A glutamate on one helix of the target, an antibiotic biosynthesis monooxygenase from Hyphomicrobiales, lies amid aromatic, aliphatic and basic side chains from an 82-residue minibinder. All structures and binding effects described here are computed predictions, and none is measured.

Target sequence: MMMRVYRCTVIEGRETEFREFAFGKSHPWLRSRPGLVAFYGGRPLPTSTDRTRCMVQLWESANALRAAIGDNWEQQPQLADEVRGFIDRAWVEHYEVADEFRAGAEPPVQ

Starting binder: GKEEMRRLAEEVIAELEGLPAEEAWENALAALEEYSFSPNNAWKIFVALREKFGPPSEEILQKFFAYNAARPPDDDEPVDAQ

Folding the sequences together gives this model.
């Protein structure tokens, strides 16, 4: 299982455009990708001075991630023109999932 | 097919841009349900109306989000603005 951590900064005053794009286009596409297990979108805490946003994605495999994002999936994202008006910068980190636990979930059937 | 639906989305946009803002947004939501536009085509319509009329009310916006959340995905290009 592969973890992709996407971080971005939103241009001050453009949070509405970010939300429109995220929920109107990006999330619908992402939810439907073969091999996506889950994602968690996070916004900074109200008390945080770091305004960076976060999305953690779990993929079944690096192959599934590569099929969705392309052969350059490990490279830092290049912002499409559509988003340059509201996303200032973005970057990704990748981790192989070594350990997993989910409180309250039913155990897997052996 | 996909090309036919893309052209239909463009025709809907042209019609909606001729209306007052409030009517355009309401008729856009109705068109989404009537024609079962894909999320990409729904986004295309949304962007066109947003450029013409500015942002919709929060109520309208939530209806667009709910529509997209309920639709089958597009198989098209990656949307990596994540």
């Amino acid at each position: 299982m592969m973890m992709r951590v996407y971080r971005c900064t939103v241009i001050e005053g453009r949070e509405t455009e970010f939300r429109e794009f995220a929920f109107g286009k990006s999330h619908p596409w992402l939810r439907s990708r073969p091999g996506l297990v889950a994602f968690y979108g996070g916004r900074p805490l109200p008390t945080s001075t770091d305004r960076t946003r976060c999305m953690v994605q779990l993929w079944e495999s690096a192959n599934a991630l590569r099929a969705a994002i392309g052969d350059n999936w490990e490279q830092q994202p290049q912002l499409a023109d559509e988003v340059r008006g509201f996303i200032d910068r973005a970057w990704v980190e990748h981790y192989e999932v070594a350990d997993e636990f989910r409180a309250g979930a039913e155990p897997p059937v052996q | 097919g996909k090309e036919e639906m893309r052209r239909l989305a463009e025709e809907v946009i042209a019609e909606l841009e001729g209306l007052p803002a409030e009517e355009a947004w309401e008729n856009a939501l109705a068109a989404l349900e009537e024609y079962s536009f894909s999320p990409n085509n729904a986004w295309k319509i949304f962007v066109a109306l947003r450029e013409k009329f500015g942002p919709p009310s929060e109520e309208i916006l939530q209806k667009f989000f709910a529509y997209n959340a309920a639709r089958p995905p597009d198989d098209d290009e990656p949307v990596d603005a994540q």

That glutamate, target Glu20, faces the binder's third and fourth helices, while the binder's C-terminal loop runs past target Trp29 and Phe21 toward Tyr6. Each candidate carries mutations made in the incumbent, the best binder so far. Mutated residues always belong to the binder.

## Candidate 1

Arginine 50 to asparagine is paired with phenylalanine 65 to tyrosine. Arg50, in helix 3, forms a salt bridge with target Glu20, and Phe65, in helix 4, rests against target Arg19, Glu20, Phe23 and Gly24. Introduced into the starting design, the pair produces a predicted loss in binding. No reliable pose emerges. Losing the charge pair is a plausible cause, but neither mutation is isolated.

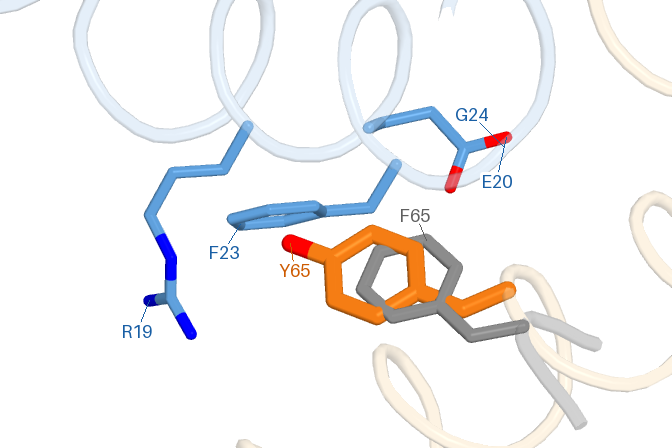
Phenylalanine 65 to tyrosine, with the old side chain gray, the new one orange, and target Arg19, Glu20, Phe23 and Gly24 blue. Only one of the repeated predictions is pictured each time, with dashes for its possible hydrogen bonds; the text follows the consensus of the predictions, so the two can differ.

## Candidate 2

Tryptophan 43 to valine accompanies alanine 81 to isoleucine. Trp43, in helix 3, touches target Glu20, Phe21, Gly24 and Lys25 and hydrogen-bonds to Glu82; Ala81, in the loop, meets target Phe21 and Val83. Computationally, this binder compares unfavorably with the incumbent. Its placement is uncertain. Valine probably cannot replace the indole's broad surface and hydrogen bond, although isoleucine may also crowd its site.

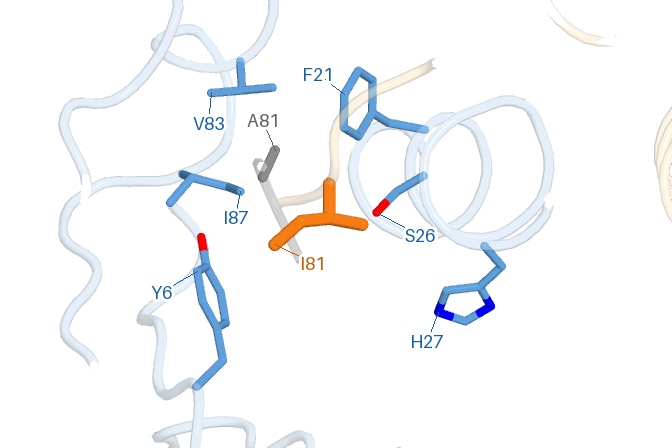
Alanine 81 to isoleucine, overlaid on the earlier pose near target Phe21 and Val83.

## Candidate 3

Helix 4 receives leucine 61 to isoleucine and asparagine 68 to glutamate. Leu61 touches target Glu20, while Asn68 contacts target Pro28 and hydrogen-bonds to the Gly24 backbone and, through its own backbone, to Arg31. The resulting binder is predicted to underperform the incumbent. It has no dependable pose. Glutamate lacks asparagine's amide donor, and isoleucine suits helices less well than leucine, so either could contribute.

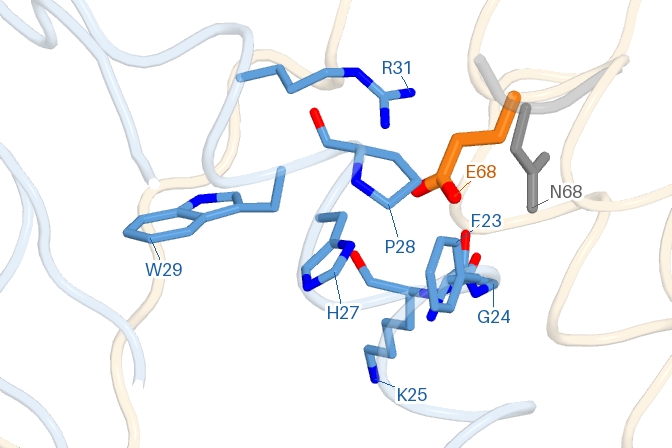
Asparagine 68 to glutamate, overlaid on the earlier pose near target Gly24, Pro28 and Arg31.

## Candidate 4

Arginine 50 to lysine alone alters the salt-bridge partner of target Glu20. In the incumbent, it produces a computed loss in binding. The complex cannot be modelled with confidence. Because lysine keeps the positive charge, arginine's longer reach and flat guanidinium group, which can donate paired hydrogen bonds to a carboxylate, probably matter too.

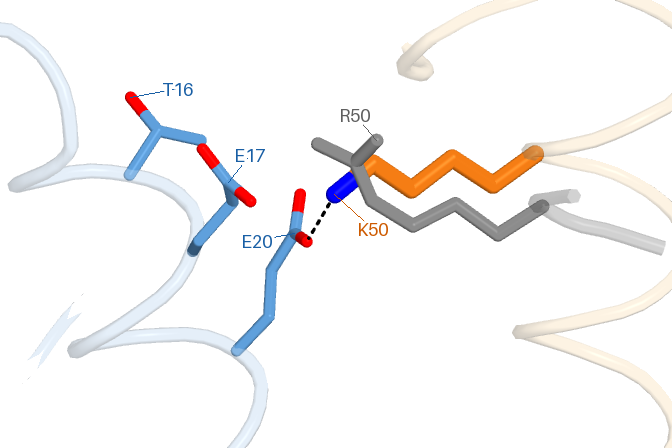
Arginine 50 to lysine beside target Thr16, Glu17 and Glu20.

## Candidate 5

Proline 39 to alanine is combined with glutamine 82 to isoleucine. Pro39, in helix 3, touches target Pro28, and the terminal Gln82 touches target Tyr6. Computationally, this binder compares favorably with the incumbent, and both mutations are carried forward. Ile82 reaches target Cys8, Phe18 and Met55 as well as Tyr6. Ala39 makes no persistent contact, and binder Asn68 loses its bond to target Arg31. Added hydrophobic burial or a more regular helix could explain the gain.

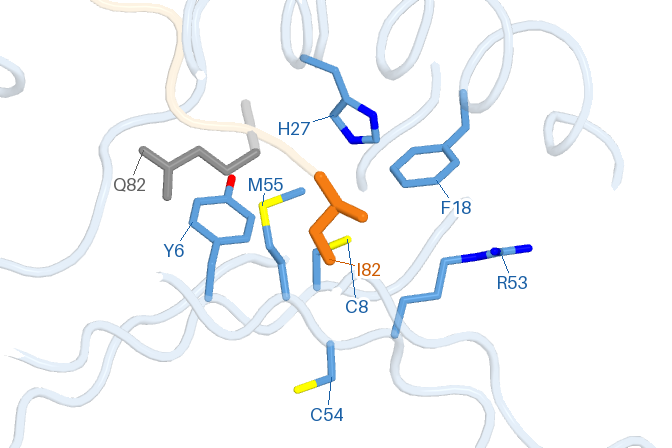
Glutamine 82 to isoleucine among target Tyr6, Cys8, Phe18 and Met55.

## Candidate 6

Phenylalanine 46 to asparagine comes with proline 78 to isoleucine. Phe46, in helix 3, lies against target Glu20, and Pro78, in the loop, against target Trp29. This binder is predicted to fall far short of the incumbent. No trustworthy pose results, so lost aromatic packing and a loosened loop both remain possible causes.

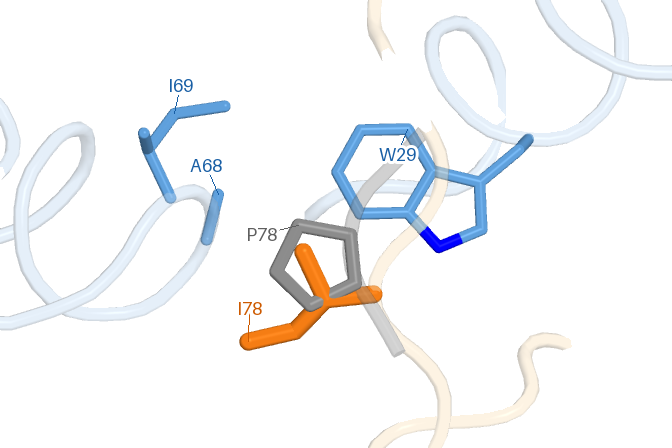
Proline 78 to isoleucine near target Trp29, Ala68 and Ile69.

## Candidate 7

Arginine 71 to histidine accompanies a reversion, isoleucine 82 to glutamine. Arg71, in the loop, has no lasting target contact; Ile82 touches target Tyr6, Cys8, Phe18 and Met55. Together the mutations produce a large predicted gain in binding, and both are kept. His71 grazes target Pro28, and binder Pro73 gains contact with target Trp29. Gln82 retains target Tyr6 and Met55 and hydrogen-bonds to Gln57. That polar bond or a resettled loop may help, but the credit cannot be divided.

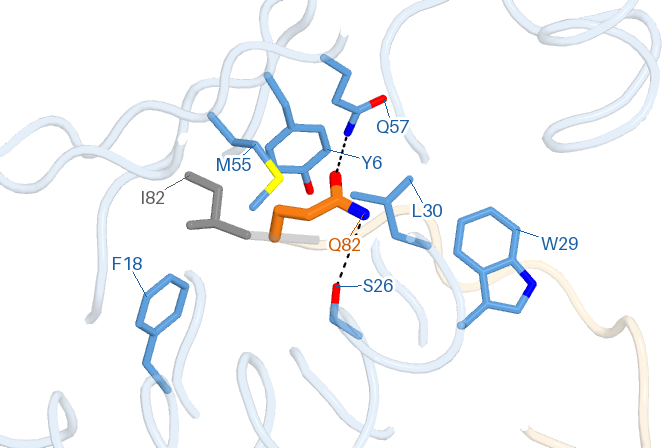
Isoleucine 82 to glutamine near target Tyr6, Met55 and Gln57.

## Candidate 8

Arginine 50 to alanine is paired with aspartate 76 to glutamate. Arg50 forms a salt bridge with target Glu20, as the loop's Asp76 does with target Arg33. Computationally, this binder compares very unfavorably with the incumbent. Its pose is unresolved. Alanine cannot pair with a carboxylate, which makes it the likelier cause, though the longer acid at 76 may contribute.

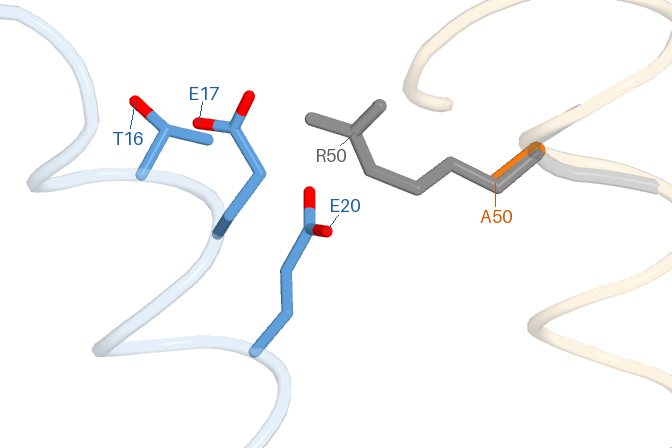
Arginine 50 to alanine, overlaid on the earlier pose near target Glu20.

## Candidate 9

Alanine 39 to glycine joins phenylalanine 65 to tyrosine. Ala39 now brushes target Gly24 and Pro28, and Phe65 covers target Arg19, Glu20, Phe23 and Gly24. This binder is expected to underperform the incumbent. Gly39 has no stable contact, Tyr65 loses target Arg19, and binder Glu58 loses its salt bridge to that arginine. New loop contacts with target Pro28, Ser32 and Ile69 apparently do not compensate. The hydroxyl may disturb the charge pair, or glycine may weaken helix 3.

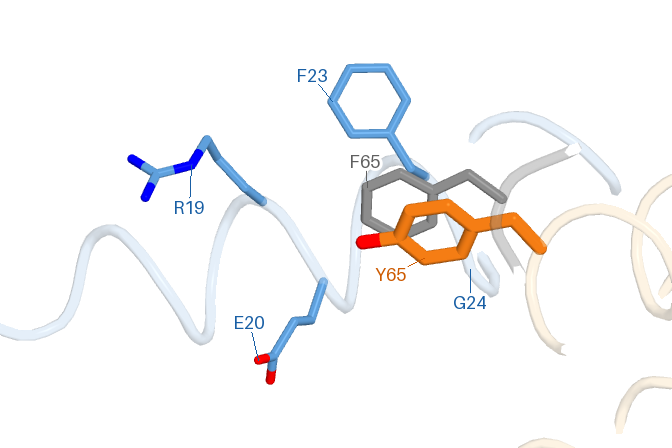
Phenylalanine 65 to tyrosine against target Arg19, Glu20, Phe23 and Gly24.

## Candidate 10

Arginine 50 to glutamate reverses the charge that pairs with target Glu20. Introduced into the incumbent, it produces a large predicted loss in binding. No credible pose is found, probably because repulsion between carboxylates replaces attraction.

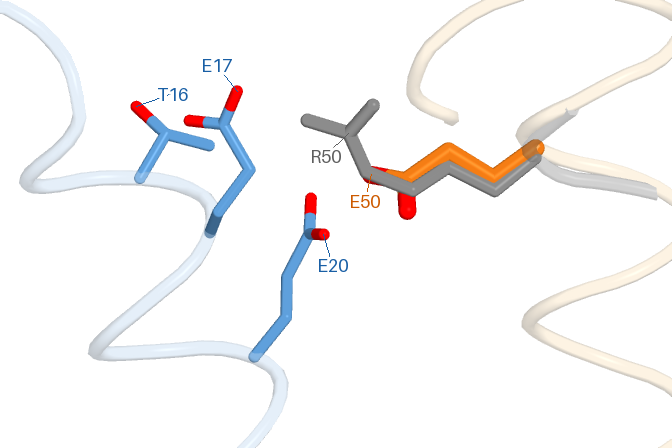
Arginine 50 to glutamate, overlaid on the earlier pose near target Glu17 and Glu20.

## Candidate 11

Arginine 50 to isoleucine substitutes a branched hydrocarbon for the partner of target Glu20. Computed binding compares very unfavorably with the incumbent's. The binder cannot be placed reliably, which suggests that nonpolar bulk does not replace the salt bridge.

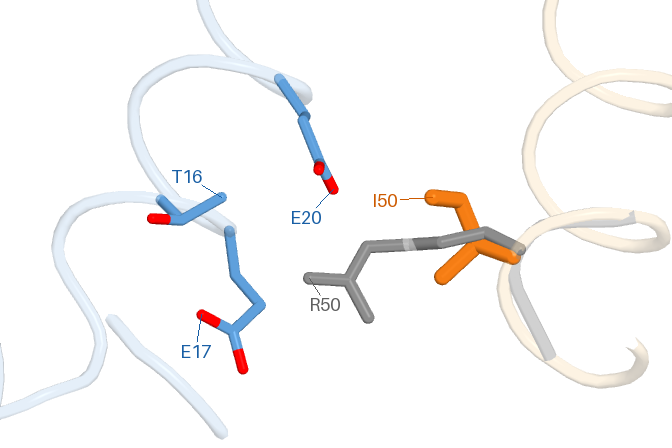
Arginine 50 to isoleucine, overlaid on the earlier pose near target Thr16, Glu17 and Glu20.

## Candidate 12

Proline 78 to tryptophan changes a loop residue that now only skims target Trp29, Ala68 and Ile69. This binder is predicted to outbind the incumbent and replaces it. Trp78 lies against target Lys25 and Trp29 and makes a backbone hydrogen bond to the latter, while binder Glu77 loses its own. Binder Val79 releases target Phe21 and Ser26, and binder Asp80 takes up contact with target Phe21. The indole probably helps by offering a broad face to the target's aromatic ring and lysine methylenes.

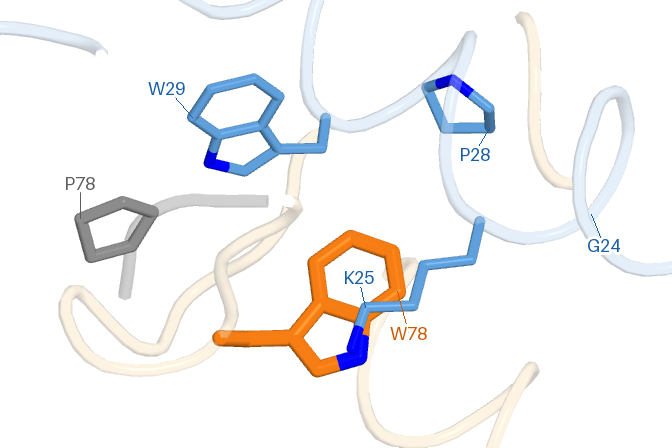
Proline 78 to tryptophan near target Lys25 and Trp29, with the old binder overlaid on the new pose.

## Candidate 13

Arginine 50 to asparagine is combined with tryptophan 78 to glutamine. Arg50 pairs with target Glu20, and Trp78 contacts target Lys25 and Trp29. The mutations produce a large computed loss in binding. No pose is well supported, plausibly because the helix and the loop each lose an anchor.

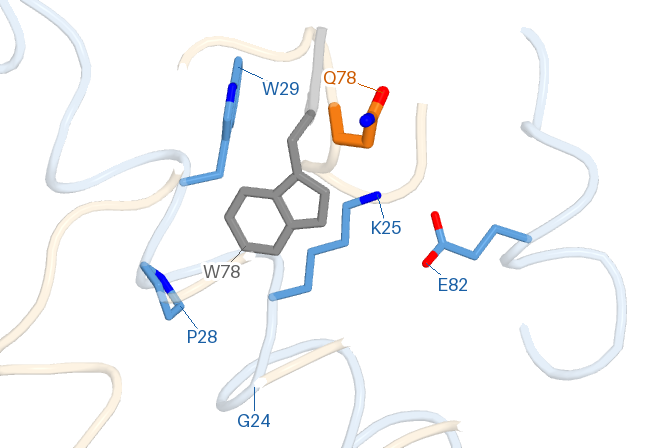
Tryptophan 78 to glutamine, overlaid on the earlier pose near target Lys25 and Trp29.

## Candidate 14

Glutamate 58 to aspartate shortens the helix 4 side chain that forms a salt bridge with target Arg19. Computationally, this binder compares very unfavorably with the incumbent. Asp58 nevertheless keeps the bridge, and the loop exchanges some contacts around target Phe21, Trp29 and Pro77. The contacts do not explain so large a loss; strained geometry or aspartate's lower helix propensity might.

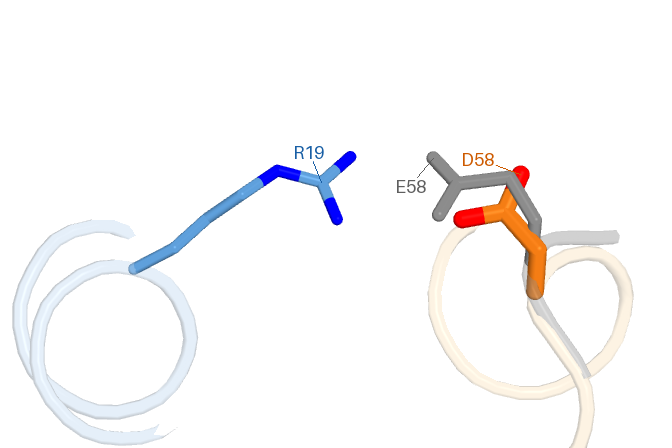
Glutamate 58 to aspartate beside target Arg19.

## Candidate 15

Phenylalanine 65 to glutamine replaces the ring lying over target Arg19, Glu20, Phe23 and Gly24. This binder is predicted to underperform the incumbent by a wide margin. Its position on the target is uncertain. A flexible amide probably cannot cover the shallow surface at the target's glycine as a phenyl ring does.

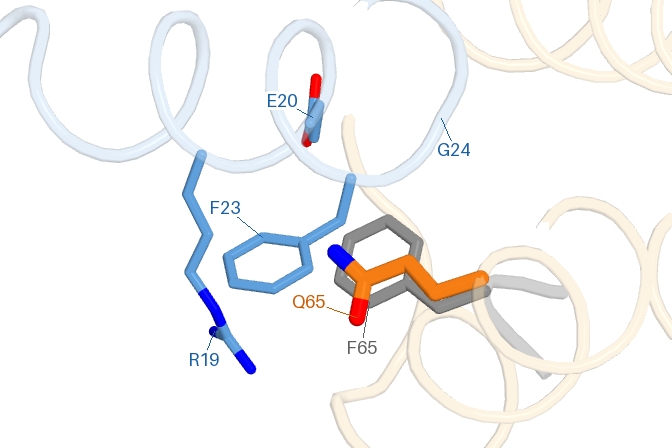
Phenylalanine 65 to glutamine, overlaid on the earlier pose near target Arg19, Glu20, Phe23 and Gly24.

## Candidate 16

Alanine 14 to glutamate accompanies aspartate 80 to valine. Ala14, in helix 1, has no regular target contact; Asp80 touches target Phe21 and hydrogen-bonds to Ser26. In the incumbent, the pair produces a predicted loss in binding. Glu14 also stays off the interface, and Val80 only brushes target Ser26 and Trp29. The missing hydrogen bond is a reasonable explanation, though an indirect effect of Glu14 is not excluded.

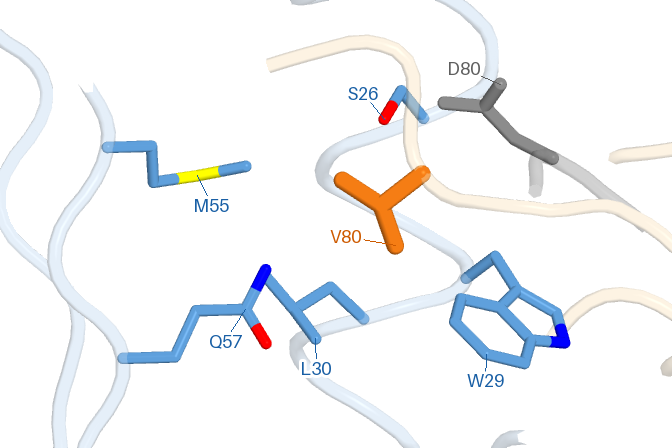
Aspartate 80 to valine near target Ser26 and Trp29, with the old binder overlaid on the new pose.

## Candidate 17

Alanine 14 to glutamate, away from the interface, now joins tryptophan 78 to proline, which replaces the partner of target Lys25 and Trp29. Computed binding compares unfavorably with the incumbent's. Glu14 remains unengaged, and Pro78 merely grazes target Trp29, Ala68 and Ile69, with other contacts shifting nearby and at binder Arg50. The result mirrors candidate 12, pointing to the missing indole.

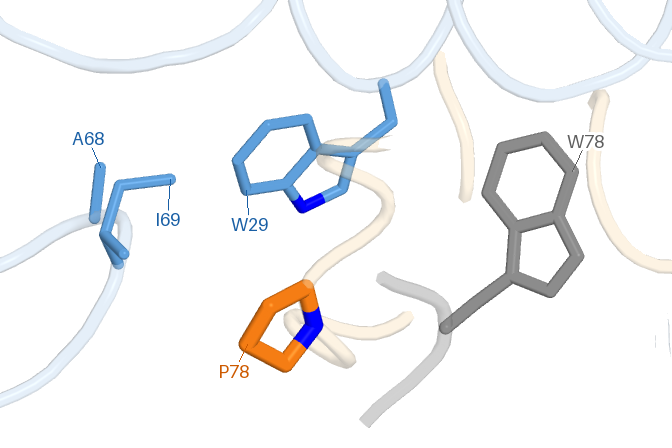
Tryptophan 78 to proline near target Trp29, Ala68 and Ile69, with the old binder overlaid on the new pose.

## Candidate 18

Arginine 50 to histidine puts an imidazole in place of the guanidinium paired with target Glu20. This binder is expected to fall well below the incumbent. His50 hydrogen-bonds to target Glu20, but the pose shifts and binder Asp80 leaves target Phe21. A shorter, mostly neutral side chain apparently cannot stand in for arginine.

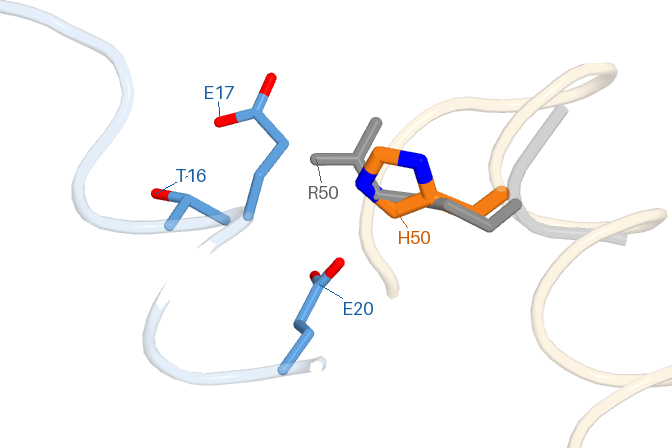
Arginine 50 to histidine beside target Thr16, Glu17 and Glu20.

## Candidate 19

Glutamate 58 to isoleucine makes the salt-bridge partner of target Arg19 nonpolar. Introduced into the incumbent, it produces a large predicted loss in binding. Ile58 has no sustained contact, and the loop rearranges around target Phe21, Ser26 and Trp29. The lost bridge probably contributes, although the aspartate result suggests that charge alone is insufficient here.

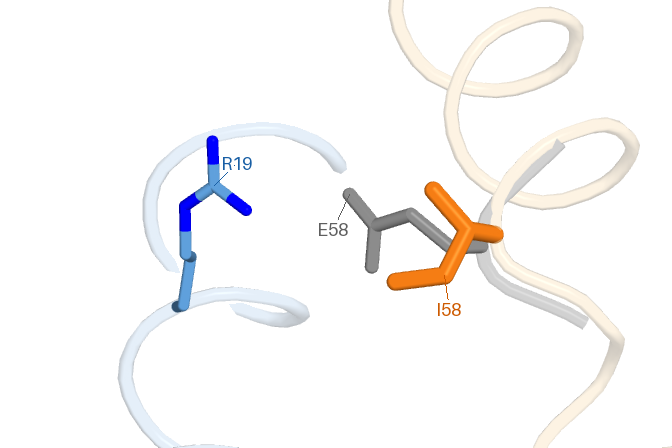
Glutamate 58 to isoleucine beside target Arg19.

## The final design and the target's preferences

The best design is candidate 12, predicted to bind far better than the start and modelled with a confident interface. It carries proline 39 to alanine, arginine 71 to histidine and proline 78 to tryptophan.

Final binder: GKEEMRRLAEEVIAELEGLPAEEAWENALAALEEYSFSANNAWKIFVALREKFGPPSEEILQKFFAYNAAHPPDDDEWVDAQ

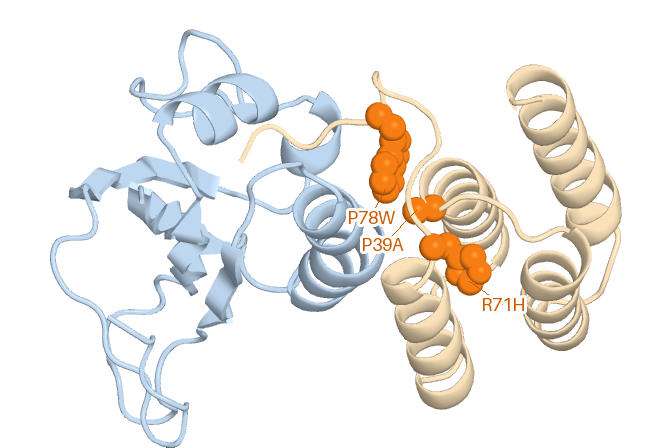
The final complex, with the target pale blue, the binder pale orange and side chains that differ from the start as orange spheres.

On the binder's helices, the predictions favor long charged side chains beside aromatic packing. Arg50 pairs with target Glu20, and Glu58 with target Arg19. Binder Trp43, Phe46, Leu61 and Phe65 surround the target glutamate, while binder Asn68 bonds to the target Gly24 backbone. Of these supporting residues, only Phe65 is tested alone.

In the binder's loop, the predictions favor a large aromatic at 78 against target Lys25 and Trp29. Less certainly, they favor polar residues at 80 and 82: both finally hydrogen-bond to target Ser26, and Gln82 also engages target Arg4 and Tyr6. Binder Ala39 and His71 enter only alongside other mutations and make little direct contact, so their individual value is unknown.

The predictions argue against replacing binder Arg50, even with lysine, shortening or neutralizing Glu58, and exchanging the interface aromatics for smaller or more polar side chains.